A nanobody against a putative DNA binding protein from Enterobacterales

The site on this putative DNA binding protein from Enterobacterales posed a problem of mixed chemistry. Its helices and connecting loops set greasy and aromatic side chains among lysines, amides and exposed backbone, so a binder had to cover the hydrophobic patches without leaving polar groups stranded. The structures and outcomes described here all came from computation, and none was checked by experiment.

The target sequence was: MNPERLKSARKTAKLSQEKLGVMAGIDEATARSRVSQYEKGFHTPSFELVKKFAMILNVPECYFYIVDDVFAAAVLQMYYTHQVPFLQHPDYEKLKQAEKLVDQLQKLIVELTNNSLR

The starting nanobody was: QVQLQESGGGLVQAGGSLRLSCAASGSTDFILLLGWYRQAPGKEREQVAGITSNDLPWYADSVKGRFTISRDNDTVYLQMNSLKPEDTAVYYCAAIKSRGPGNRRLDEYWGQGTQVTVSS

Residues are numbered sequentially along each chain, without an antibody numbering scheme. At the start, the binder's CDR1 lay by the target's Thr12 to Lys14, CDR2 reached Tyr63 and the helix carrying Leu76, and CDR3 stretched from Met23 past Asn58 to Val84. Every swap was made in the binder, on the best design so far.

As for S53Q, in CDR2, the binder was predicted to bind about as well as before. Ser53 had hydrogen bonded to the target's Thr12 and Tyr63. The longer glutamine bonded to Thr12 and Tyr80 and touched Ala9, Val59, Tyr63 and Leu76, while the binder's Thr52 lost Tyr80. The wider reach brought no net gain, and serine stayed.

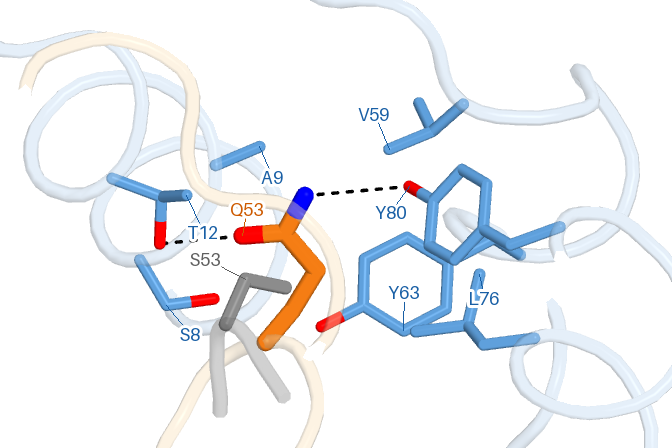
S53Q near the target's Thr12, Tyr63 and Tyr80, with the old side chain gray, the new one orange and target residues blue. Here and below, any dashes link polar atoms that lie close in one sampled model; the discussion ignores those that don't recur across predictions.

In silico, the affinity of the variant carrying F30Y in CDR1 and S98I in CDR3 fell far below that of the starting design. Phe30 had rested against the target's Ala13 and Leu57, and Ser98 had only grazed Asn58. The variant could not be placed reliably on the target, and neither swap could be blamed alone. Both were dropped.

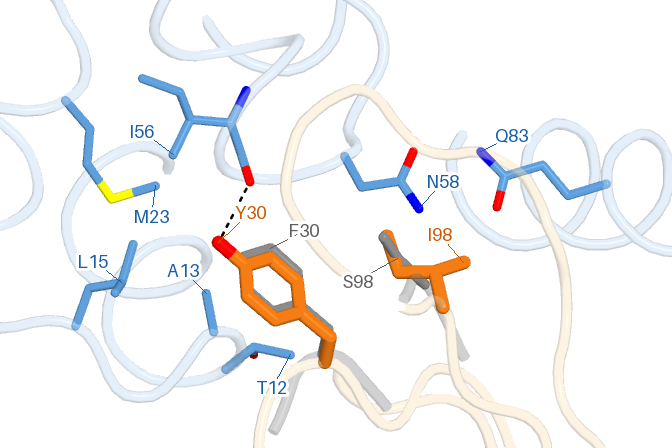
F30Y and S98I, with the target's Thr12, Ala13 and Asn58.

When F30L was introduced, predicted binding improved. Leucine kept the contact with the target's Ala13 and added Lys14, but gave up Leu57 and the backbone hydrogen bond to Thr12. The binder's Thr28 and Asp29 let go of Lys14, while its Arg104 gained Met55. A smaller aliphatic group may have fitted this helix end more easily, although the contacts gave no clear reason. This became the best design so far.

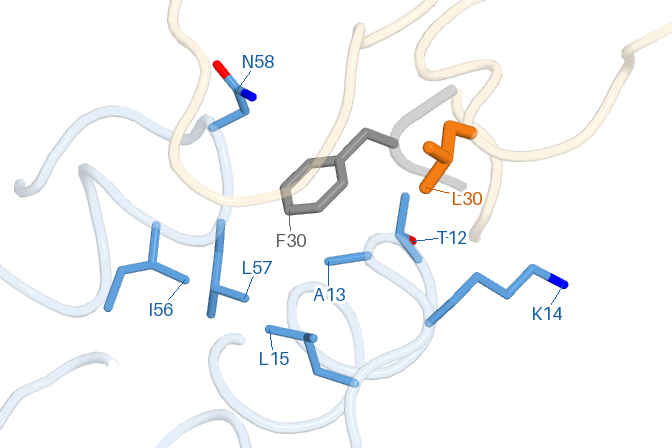
F30L beside the target's Ala13, Lys14 and Leu57.

The binder then received L32H in CDR1 and L56P in CDR2, and the computed outcome was an improvement. Leu32 had simply leaned on the target's Tyr80, whereas histidine, with its polar ring, also hydrogen bonded to it and reached Asn58. Pro56 kept the target's Asp69 and traded Ala72 and Ala73 for Val70. CDR1 also recovered its hydrogen bonds to Thr12 and Lys14. The credit could not be divided, and both swaps were carried forward.

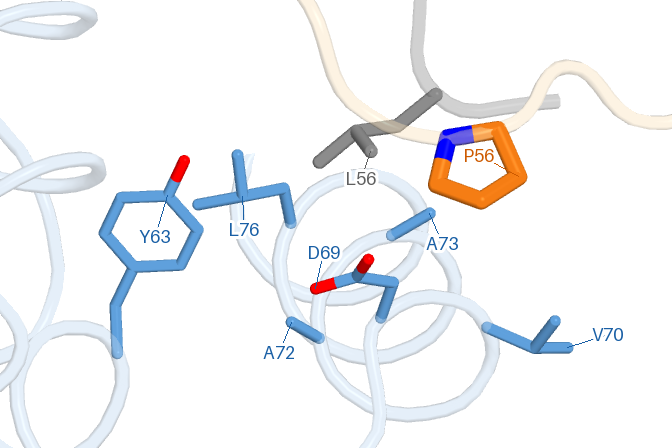
L56P beside the target's Asp69, Val70 and Ala73.

As for H32L together with R104P in CDR3, the binder was predicted to bind far worse, and the pair was discarded. No dependable pose emerged. Leucine could not make the hydrogen bond from His32 to the target's Tyr80. Arg104 had lain along the target's Met55 and bonded to Asn58 through its backbone, and proline has no amide hydrogen to donate. Either loss could have mattered.

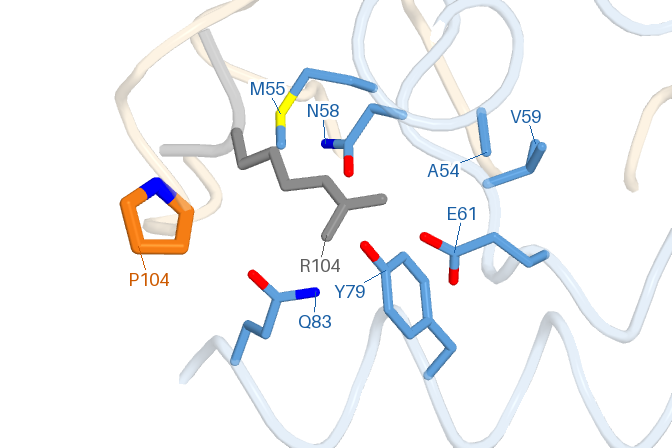
R104P overlaid on the earlier design's pose, near the target's Met55, Asn58 and Val59.

In silico, the variant with S98G and P101S, both in CDR3, dropped steeply in affinity and was set aside. Glycine removed the hydrogen bond from Ser98 to the target's Asn58. Pro101 had nestled against the target's Leu15 and Met23, but serine only brushed Met23. The binder's Gly102 lost its backbone bond to Ile56, and a new salt bridge from Arg104 to the target's Glu61 did not compensate. Together the swaps probably loosened the loop.

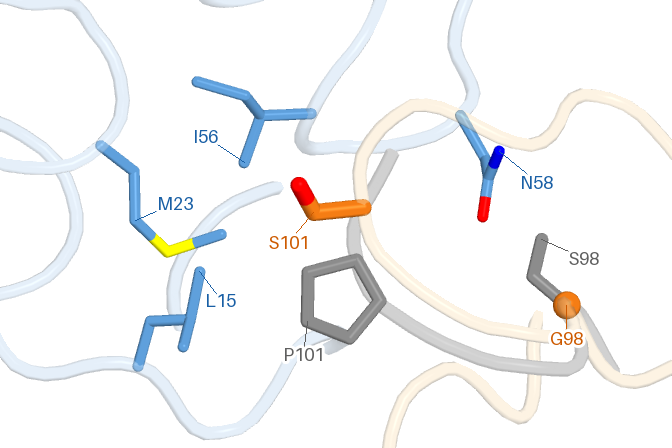
S98G and P101S, with the target's Leu15, Met23, Ile56 and Asn58.

When H32V was introduced, modelled binding declined, so histidine stayed. Valine still touched the target's Tyr80 but lost the hydrogen bond to it and the contact with Asn58. CDR1 again gave up its bonds to Thr12 and Lys14. This single swap suggested that the polar ring offered something a small hydrophobic side chain could not.

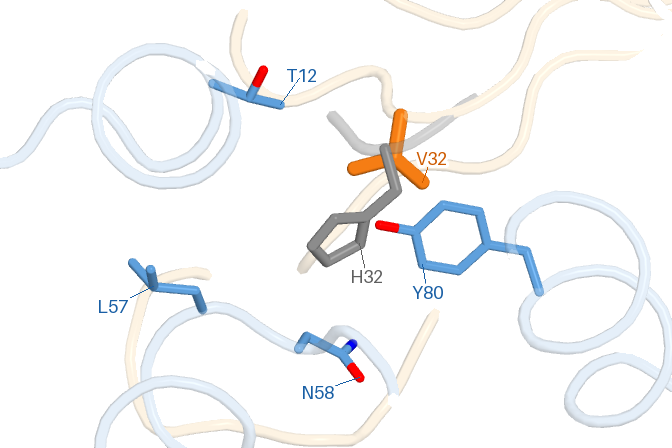
H32V near the target's Asn58 and Tyr80.

The binder was next given L33G in CDR1 and G102L in CDR3, and the predicted outcome was a severe decline, with no trustworthy complex. Leu33 had been only marginally in contact with the target's Gln77 and Thr81, while Gly102 had bonded backbone to backbone with Ile56. Leucine may have crowded that close approach, or glycine may have unsettled CDR1. Neither was kept.

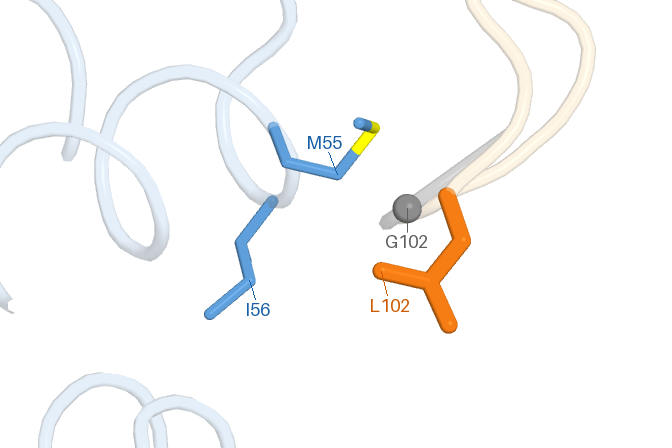
G102L overlaid on the earlier design's pose, beside the target's Met55 and Ile56.

As for P101I, the binder was expected to bind far worse, and proline was retained. Isoleucine still met the target's Leu15 and Met23, yet the binder's His32 and Arg104 both lost Asn58. Hydrophobic contact alone was apparently insufficient. Proline's ring probably held the loop in shape, which would also fit the earlier variant with serine here.

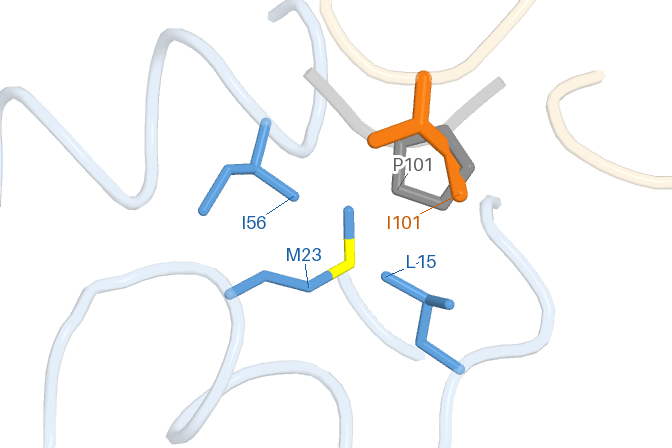
P101I against the target's Leu15 and Met23.

In silico, the S98D variant's affinity declined sharply, and its position on the target became uncertain. Ser98 had hydrogen bonded to the target's Asn58. Aspartate is larger, charged and normally unable to donate a hydrogen bond. Together with the isoleucine and glycine variants, this pointed to a preference for a small neutral hydroxyl, though only here was the position changed alone. Serine stayed.

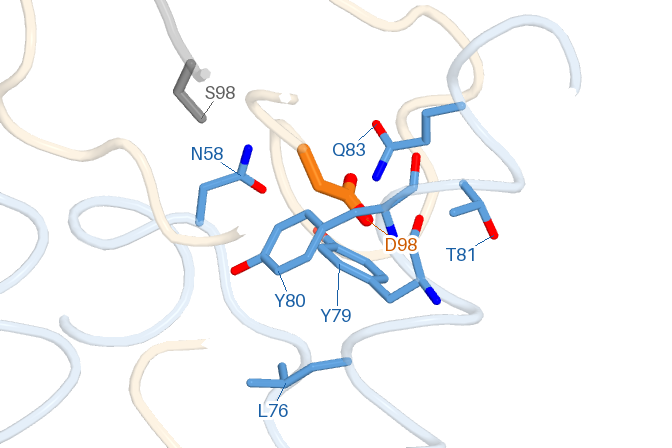
S98D overlaid on the earlier design's pose, near the target's Asn58 and Tyr80.

When D29W in CDR1 and S53R in CDR2 were introduced, predicted binding fell heavily, and no convincing arrangement was found. Asp29 had sat against the target's Lys14, and Ser53 had by then been hydrogen bonding to Ser8. Tryptophan added considerable bulk, and arginine brought positive charge toward a helix bearing the target's Arg5 and Lys11. Either might have been responsible, and both were dropped.

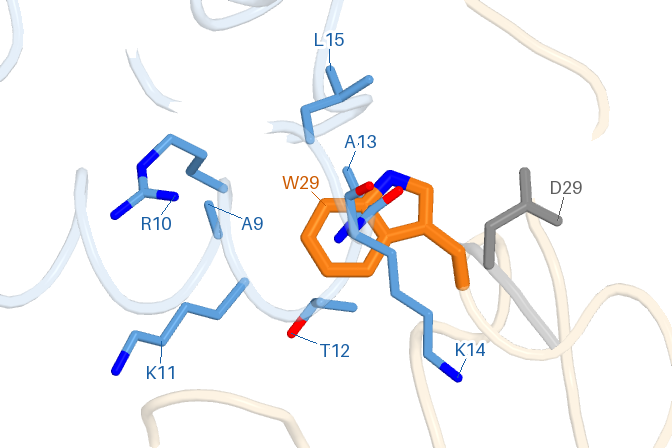
D29W overlaid on the earlier design's pose, near the target's Ala13 and Lys14.

A change was made in CDR3, E108L, and the computed outcome was essentially no change. Glu108 had contacted the target's Tyr92, whereas leucine settled against Val84 and Leu87. Elsewhere, the binder's Asp55 lost a salt bridge to Arg5. The position seemed to accept either charged or greasy character, and glutamate remained.

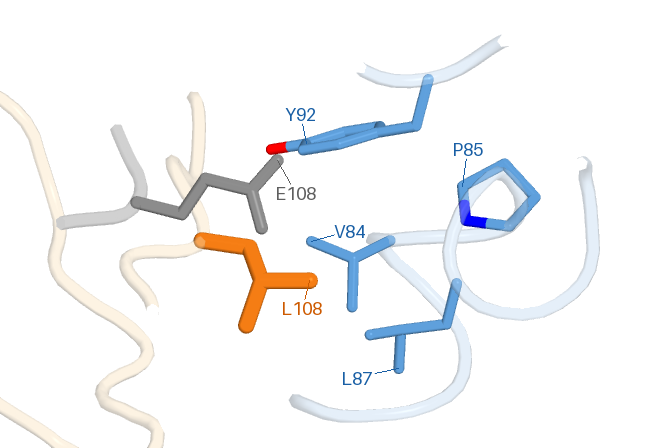
E108L among the target's Val84, Leu87 and Tyr92.

As for I31M, in CDR1, the binder ended up with weaker predicted binding, so isoleucine was kept. Both side chains merely skimmed the target's Thr12, so direct contact did not explain the result. The binder's His32 lost its contact with Asn58, and Arg104 its backbone bond there, hinting that isoleucine helped position the loops.

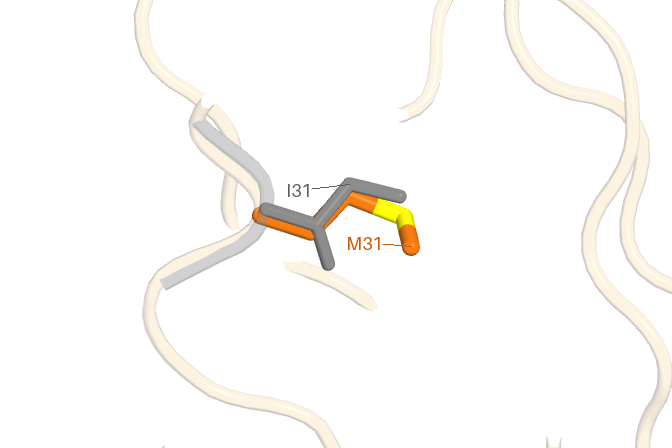
I31M, with no target residue close enough to be drawn.

In silico, the S53L variant's affinity improved over the best design so far, which it replaced. Leucine gave up the serine's hydrogen bond to the target's Ser8 and lay against Lys11, while the binder's Asn54 took over the bond to Ser8. Asp55 lost its salt bridge to Arg5. Lysine's hydrocarbon stem plausibly suited a nonpolar partner, which would fit the lack of gain from glutamine earlier and from the variant containing arginine.

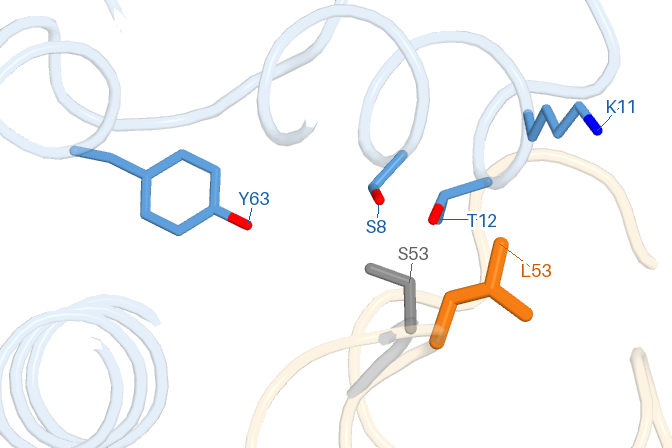
S53L near the target's Ser8 and Lys11.

When I96V and R104P were introduced into CDR3, modelled binding declined drastically, leaving no credible pose. Ile96 had filled a patch formed by the target's Tyr80, Thr81, Val84 and Leu87, and valine is a carbon shorter. Proline again replaced the arginine whose backbone bonded to Asn58. Its presence in both collapsed variants made it a suspect, but it was never tested alone. Neither swap was kept.

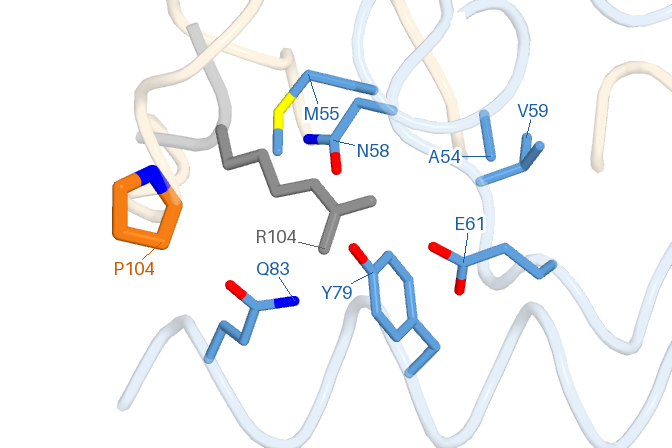
R104P overlaid on the earlier design's pose, beside the target's Met55 and Asn58.

A change was made in CDR1, D29S, and predicted binding held steady. Serine touched the target's Lys14 just as aspartate had, so the negative charge appeared dispensable. Aspartate stayed.

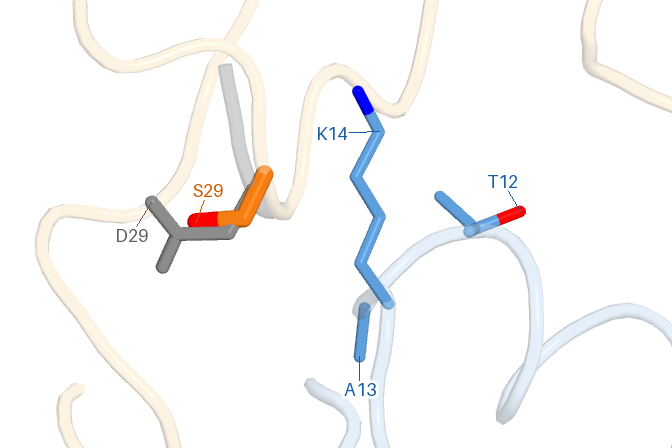
D29S beside the target's Lys14.

The best design overall carried F30L, L32H, S53L and L56P. It was predicted to bind far better than the starting nanobody, with a confidently modelled interface.

Its sequence was: QVQLQESGGGLVQAGGSLRLSCAASGSTDLIHLLGWYRQAPGKEREQVAGITLNDPPWYADSVKGRFTISRDNDTVYLQMNSLKPEDTAVYYCAAIKSRGPGNRRLDEYWGQGTQVTVSS

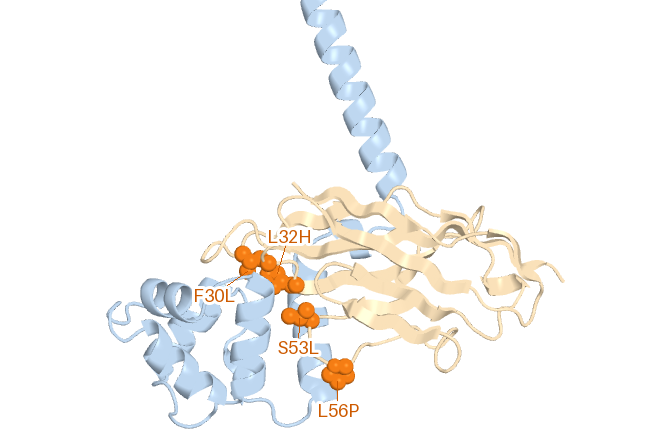
The whole final complex, with the target pale blue, the binder pale orange and the side chains that differ from the start as orange spheres.

The predictions favored a binder that gathered around the target's Asn58 and Tyr80, with histidine at position 32 touching both, and Ser98 and the backbone of Arg104 hydrogen bonding to Asn58. Proline at 101 covered the target's Leu15 and Met23, and glycine at 102 met the backbone of Ile56. Leucine suited position 30, by the target's Ala13, and position 53, along Lys11. The binder's Pro56, Ile96 and framework residues Tyr37 and Trp110 supplied further nonpolar contact, although their individual worth was not established. Positions 29 and 108 tolerated the loss of their charge.

The predictions argued against valine at 32, methionine at 31, aspartate at 98 and isoleucine at 101 and, less certainly because they came in pairs, against proline at 104 and added bulk at 29 or 102. Above all, they favored leaving the CDR3 stretch around the target's Asn58 intact and seeking gains in CDR1 and CDR2.